The target is a bacterial response regulator, possibly a single domain of it: MAVKRKKIVLIVDNNRDIRSYLRHLLQSSFDEYDLELFTEASSDTALKTIKEKNGAIDLVFTNIERPGIDGYTFIHAVKQKYPHISIIICSGSARRGDLEEMSQDNLIVGYIRKPIKDQVFISQVRSIFDAQNLVRIGFEKRDG

The starting binder is a 112-residue nanobody: EVQLVESGGGLVQAGGSLRLSCVASGITISLFFYAWYRQPPGNERDWVATILNEIATYADSVKGRFTVSRDNAKNTLYLQMNSLEPEDTATYYCWDMSDDIWGQGTLVTVSS

The site is mostly helical, with some strand and loop. The binder's CDR1 lies along the target helix running from Arg96 to Gln104 and reaches the strand at Gly110 and Tyr111. CDR2 meets a second helix at Asp130 and Ala131. CDR3 covers that helix from Gln119 to Gln124 and extends to the target's Tyr111, Arg96, Arg113 and Lys117. Numbering is sequential along each chain and follows no antibody scheme. All structures and binding changes here are computational predictions, not experimental observations. Each variant is made from the current lead, initially the starting nanobody.

Ser98→Val, in CDR3, weakens predicted binding. Serine rests against the target's Tyr111 and hydrogen-bonds to its backbone and to Gln124. With valine, the model cannot place the binder reliably, so the new contacts are unknown. Valine has no hydroxyl, which suggests that losing those polar links is the cost.

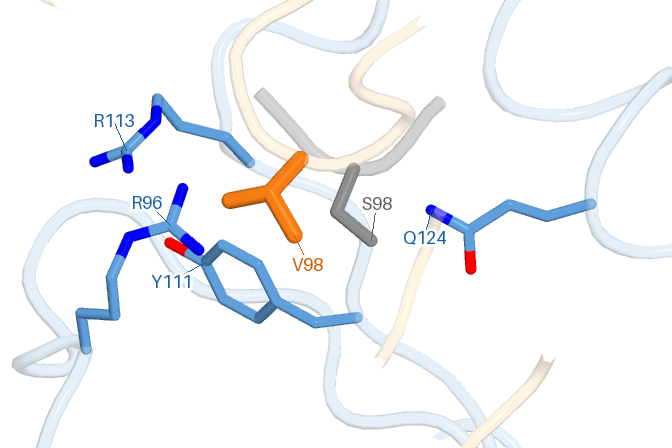
Ser98→Val, with the old side chain in gray, the new one in orange, and target residues Arg96, Tyr111, Arg113 and Gln124 in blue. These views use one predicted model apiece and draw its polar contacts as dashes; the discussion ignores those that don't recur across predictions.

With Asp100→Ser, also in CDR3, the nanobody is less likely to bind, by the model. Aspartate forms a salt bridge with the target's Lys117 and lies against Val120. The variant has no dependable bound structure, but a short, neutral serine cannot supply that charge pairing, a plausible reason for the decline.

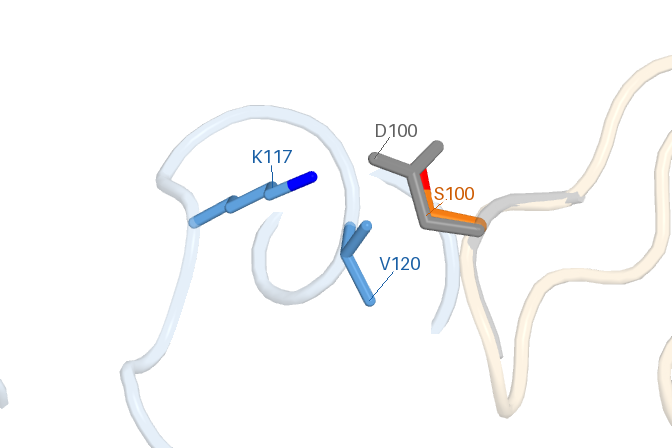
Asp100→Ser, overlaid on the earlier design's pose, with target residues Lys117 and Val120.

Met97→Arg gives weaker predicted binding. This CDR3 methionine lies across Ser123 and Gln124 on the target's second helix. How the arginine variant would sit is uncertain. A longer, charged side chain may be hard to accommodate against the helix without an acidic partner.

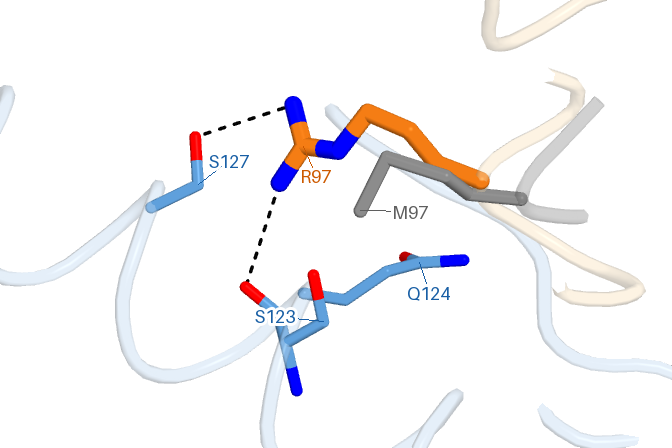
Met97→Arg beside target residues Ser123, Gln124 and Ser127.

Thr57→Ile, in CDR2, strengthens predicted binding. Threonine touches only the target's Asp130, whereas isoleucine also reaches Ser127 and Ala131. The larger, nonpolar side chain seems to cover adjacent turns of the helix more fully. This variant becomes the current lead.

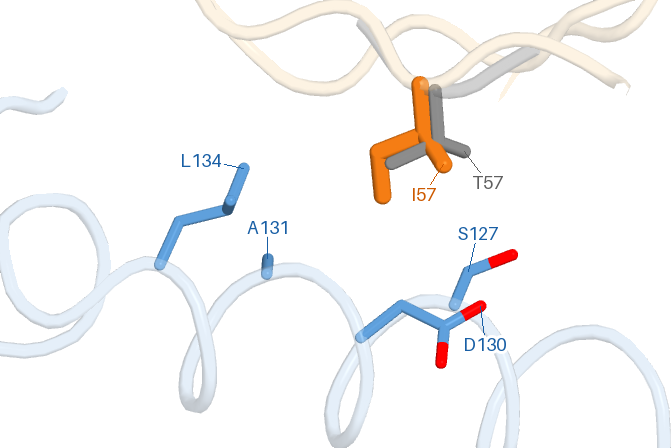
Thr57→Ile with target residues Ser127, Asp130, Ala131 and Leu134.

Back in CDR3, Met97→Ile makes binding less likely, by the model. Methionine's fit against the target's Ser123 and Gln124 gives way to a complex too uncertain to interpret. Isoleucine is nonpolar, so charge alone cannot explain the sensitivity of this position. Branching next to the backbone may prevent a fit that flexible methionine achieves.

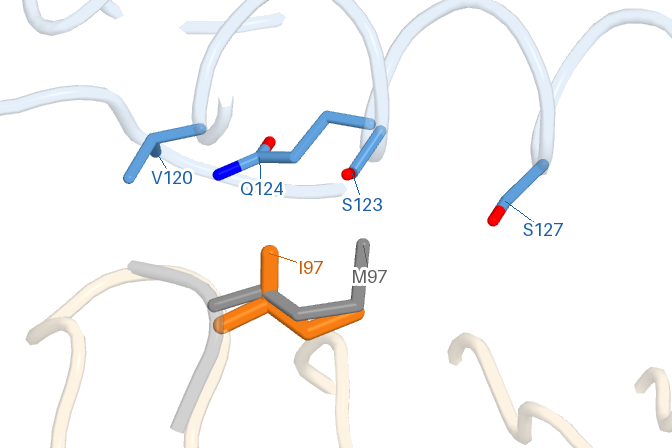
Met97→Ile near target residues Val120, Ser123, Gln124 and Ser127.

With Asn53→Lys, in CDR2, predicted binding is much stronger. Asparagine has no lasting contact with the target, while lysine hydrogen-bonds to the backbone of Ser103 and to Asn106. Its length apparently carries a donor group to acceptors that asparagine cannot reach. Backbone hydrogen bonds also appear elsewhere, from binder Thr28 to target Arg96 and from binder Met97 to target Gln124, so the whole interface may settle more closely. The change is carried forward alongside Ile57.

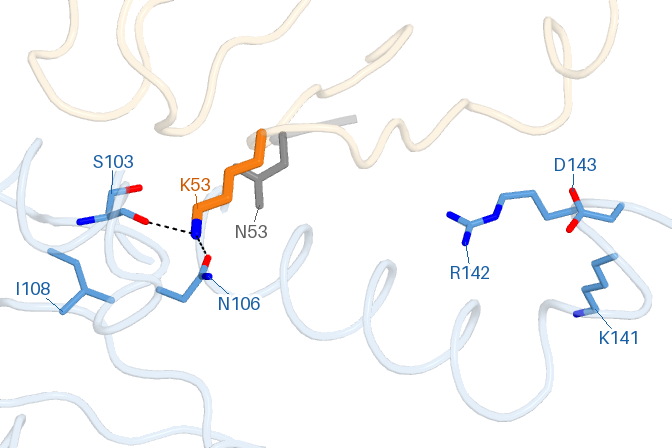
Asn53→Lys with target residues Ser103, Asn106, Ile108 and Lys141 to Asp143.

Phe33→Thr, in CDR1, leaves predicted binding about the same. The ring contacts the target's Gly110, Gln124, Ser127 and Ile128, whereas threonine only grazes Val109 and Gln124. Nearby, binder Leu52 shifts from target Val109 to Ile128, binder Ile55 gains contact with Ala131, and binder Phe32 leaves Ile108 and Val109. The ring appears dispensable, perhaps because Leu52 takes over part of its surface. The current lead is unchanged.

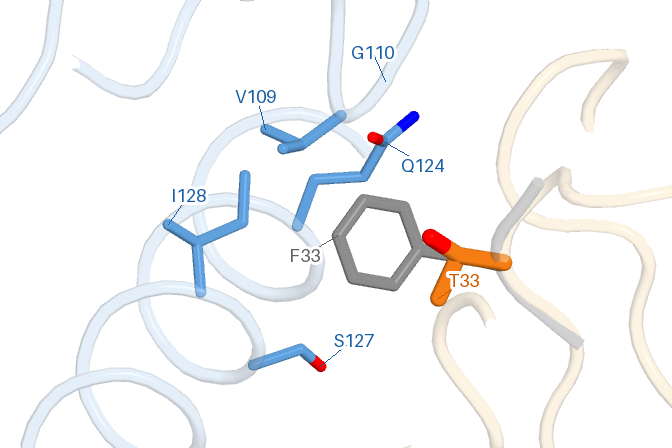
Phe33→Thr among target residues Val109, Gly110, Gln124, Ser127 and Ile128.

The Met97→Leu variant is less likely to bind, by the model. Leucine still lies against the target's Ser123 and Gln124, but the backbone hydrogen bond to Gln124 disappears. CDR1 also rearranges: Leu31 gains contacts while Thr28, Ser30 and Phe32 lose some. Since arginine, isoleucine and leucine all fall short, this spot seems to prefer a side chain that is both neutral and unbranched.

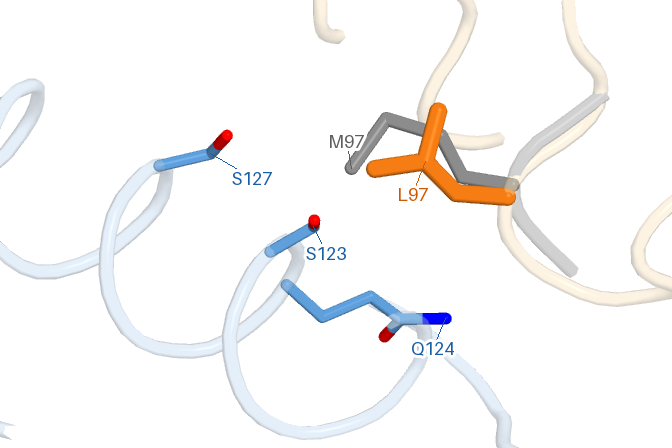
Met97→Leu beside target residues Ser123, Gln124 and Ser127.

Tyr34→Met, in CDR1, makes the nanobody more likely to bind, by the model. Tyrosine only brushes the target's Arg96, and methionine has no persistent target contact, so direct contacts do not explain the gain. The effect may come through the shape of the loop. Target Arg96 now hydrogen-bonds to the backbone of binder Gly26 instead of engaging Ile27 and Thr28. Target Glu100 trades contact with binder Ser30 for a hydrogen bond with Thr28 and contact with Leu31. Met34 joins the current lead.

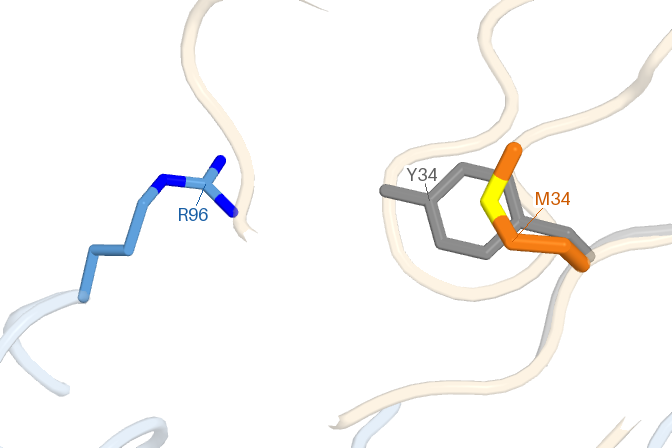
Tyr34→Met with target residue Arg96.

Next door, Phe33→Pro gives stronger predicted binding. The ring's contacts with the target's Gly110, Gln124, Ser127 and Ile128 give way to light touches on Val109, Gly110 and Gln124, which hardly accounts for an improvement. Threonine shed similar bulk without benefit, though in a design that still had Tyr34. Proline's restricted backbone may therefore be what helps, by holding CDR1 in a suitable shape. This change is also kept.

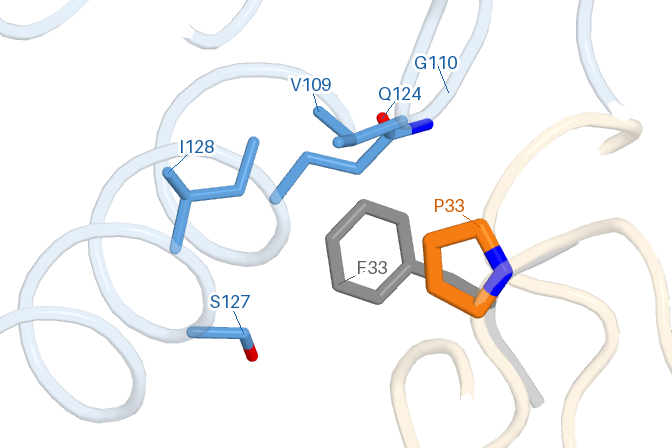
Phe33→Pro among target residues Val109, Gly110, Gln124, Ser127 and Ile128.

After Leu52→Ser, in CDR2, predicted binding is much weaker. Leucine makes a hydrophobic contact with the target's Ile128. Serine merely skims Val109, Ser127 and Ile128, and binder Ile57 loses touch with target Ala131. A small polar group probably leaves this nonpolar patch poorly covered, especially now that the binder's Phe33 ring is gone.

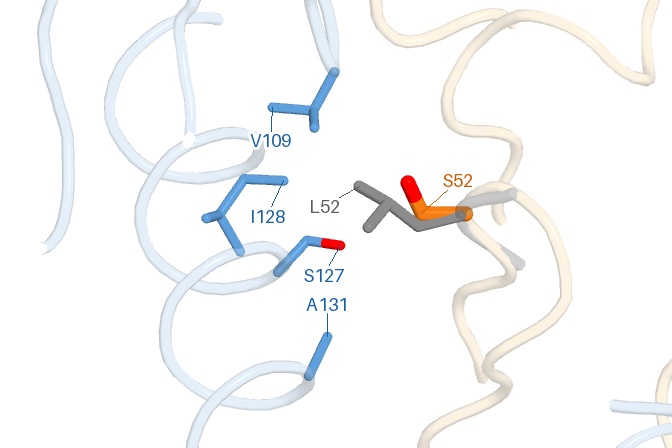
Leu52→Ser with target residues Val109, Ser127, Ile128 and Ala131.

Asp99→Met, in CDR3, lowers the modelled likelihood of binding. Aspartate forms salt bridges with the target's Arg96 and Arg113, and both touches and hydrogen-bonds to Tyr111. Methionine only rests against Arg96. A carboxylate suits this positively charged corner, and nonpolar contact with an arginine seems a poor substitute.

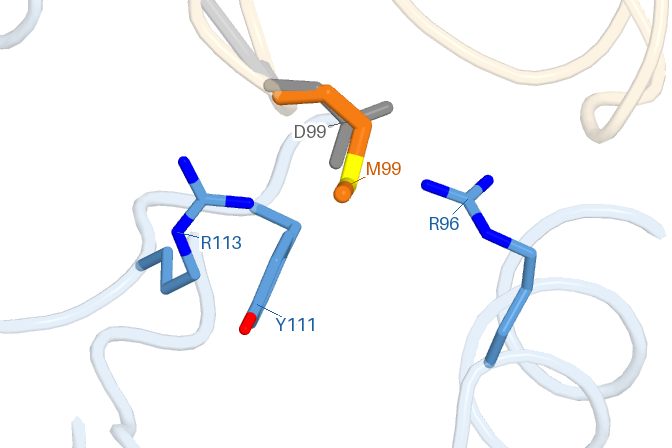
Asp99→Met with target residues Arg96, Tyr111 and Arg113.

Ile57→Tyr leaves the nanobody far less likely to bind, by the model. Tyrosine keeps contact with the target's Ser127 and Asp130, adds a hydrogen bond to the Ser127 backbone, and reaches Leu134 in place of Ala131. Farther along the helix, binder Trp95 loses contact with target Gln119. The bulky ring may shift how the binder sits on the helix, at a cost that the new hydrogen bond does not repay.

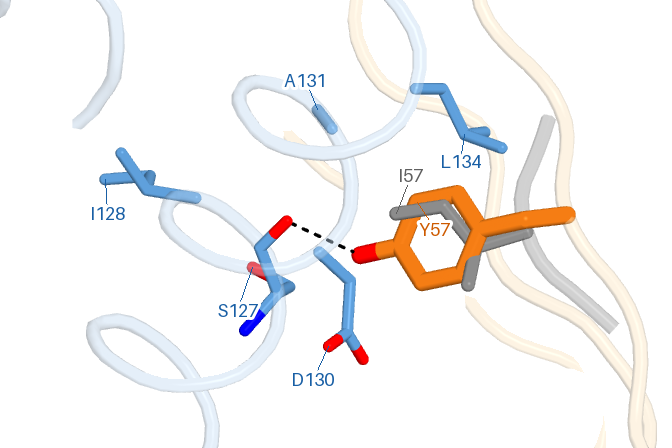
Ile57→Tyr beside target residues Ser127, Ile128, Asp130, Ala131 and Leu134.

In CDR1, Leu31→Met weakens predicted binding. Both residues lie against the target's Glu100, Ser103 and Gln104 and make a backbone hydrogen bond to Ser103. Elsewhere, binder Gly26 loses its hydrogen bond to target Arg96, while binder Ile27 gains contact with Arg96 and binder Phe32 with Ile108 and Gly110. These mixed shifts offer no clear explanation.

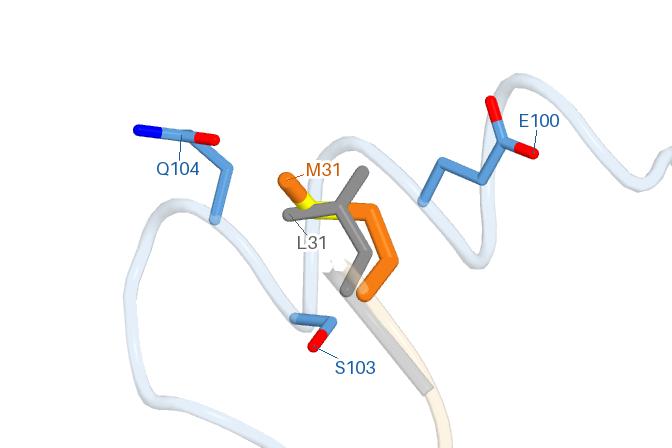
Leu31→Met with target residues Glu100, Ser103 and Gln104.

With Ile57→Leu, predicted binding is essentially unchanged. Leucine retains the target's Ser127 and Asp130 but not Ala131, so that last contact does not appear essential. Taken with threonine and tyrosine, the result points to a preference for a medium-sized aliphatic side chain. The current lead keeps isoleucine.

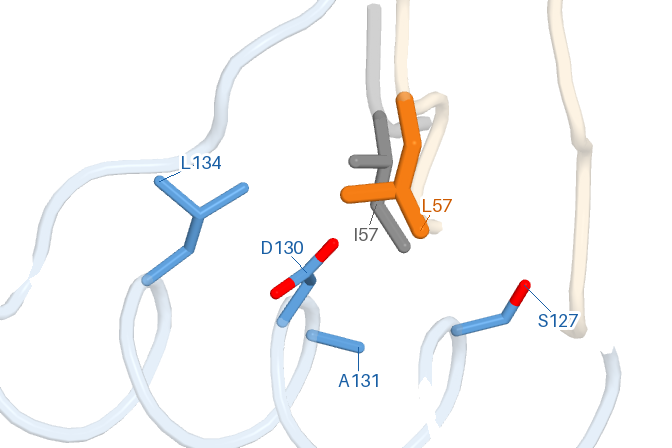
Ile57→Leu beside target residues Ser127, Asp130, Ala131 and Leu134.

The Ile55→Val variant is about as likely to bind as the current lead, by the model. Either side chain at this CDR2 position touches the target's Ala131, suggesting that isoleucine's extra carbon adds little. The change is not carried forward.

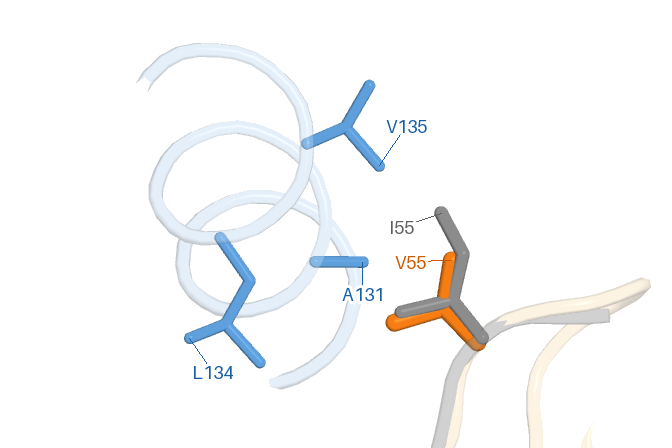
Ile55→Val near target residues Ala131, Leu134 and Val135.

Trp95→Ile, in CDR3, sharply weakens predicted binding. The broad indole ring spans the target's Gln119, Val120 and Ser123, whereas isoleucine makes no sustained contact. Binder Thr50 now touches and hydrogen-bonds to target Ser127, but this does not make up the difference. Hydrophobic character alone seems insufficient here without the reach and area of the ring.

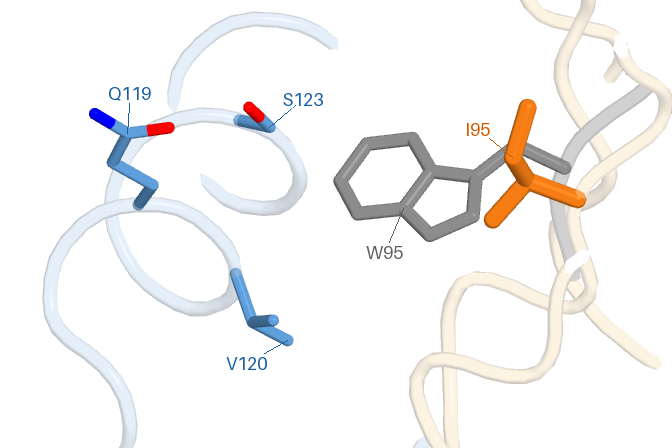
Trp95→Ile with target residues Gln119, Val120 and Ser123.

Ser98→Trp makes binding far less likely, by the model. Tryptophan spreads over the target's Leu99, Ser103, Ile108, Gly110 and Tyr111, but gives up serine's hydrogen bonds to the Tyr111 backbone and Gln124. Binder Met97 gains a backbone hydrogen bond to Gln124, yet in CDR1, Gly26 and Thr28 lose their hydrogen bonds and Phe32 leaves target Leu99. As with valine, the missing hydroxyl is a likely cost, and the large ring may also crowd CDR1.

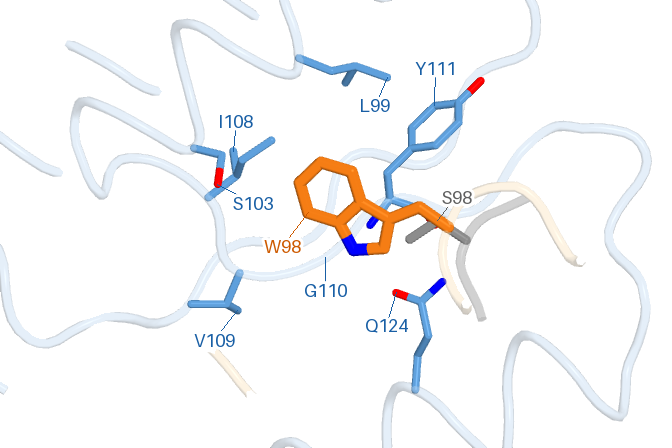
Ser98→Trp among target residues Leu99, Ser103, Ile108, Gly110, Tyr111 and Gln124.

The best design overall combines Thr57→Ile, Asn53→Lys, Tyr34→Met and Phe33→Pro. Its predicted binding is much stronger than that of the starting nanobody, and its interface is modelled with confidence. Its sequence is: EVQLVESGGGLVQAGGSLRLSCVASGITISLFPMAWYRQPPGNERDWVATILKEIAIYADSVKGRFTVSRDNAKNTLYLQMNSLEPEDTATYYCWDMSDDIWGQGTLVTVSS

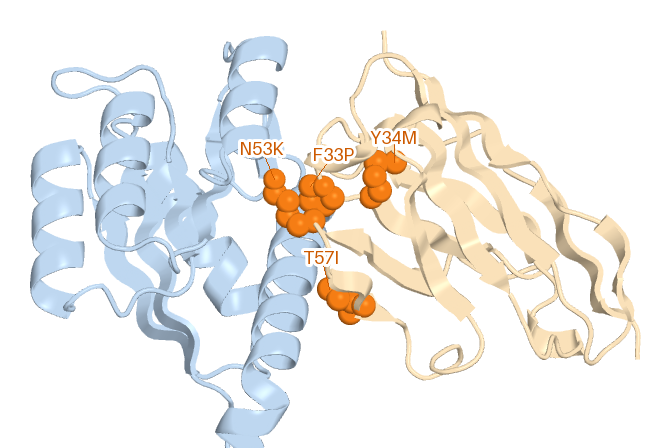
The whole final complex, with the target in pale blue, the binder in pale orange and the side chains that differ from the start as orange spheres.

Against this target, the predictions favor a CDR3 that pairs close packing with specific polar contacts. Along the target helix from Gln119 to Gln124, that means a broad aromatic ring at binder position 95 and a flexible, unbranched methionine at 97. A small hydroxyl side chain at 98 links the target's Tyr111 backbone and Gln124, while acidic residues at 99 and 100 meet its Arg96, Arg113 and Lys117.

In CDR2, they favor a long hydrogen-bond donor at 53. Lysine there gives the largest predicted gain, and in the final design it bonds to both the backbone and side chain of target Ser103. Aliphatic residues suit the target surface from Ser127 to Ala131: leucine at binder position 52, isoleucine or valine at 55, and isoleucine or leucine at 57. In CDR1, Leu31 is preferred to methionine against the helix around target Glu100, where the untested Gly26, Thr28 and Phe32 also make contacts. Pro33 and Met34 are favored despite little or no target contact, possibly for their effect on the loop.

The predictions argue against removing the CDR3 negative charges or the Ser98 hydroxyl, putting a charged or branched residue at 97, shrinking Leu52 or Trp95, and placing large aromatic rings at 57 or 98, where new contacts come with much weaker modelled binding.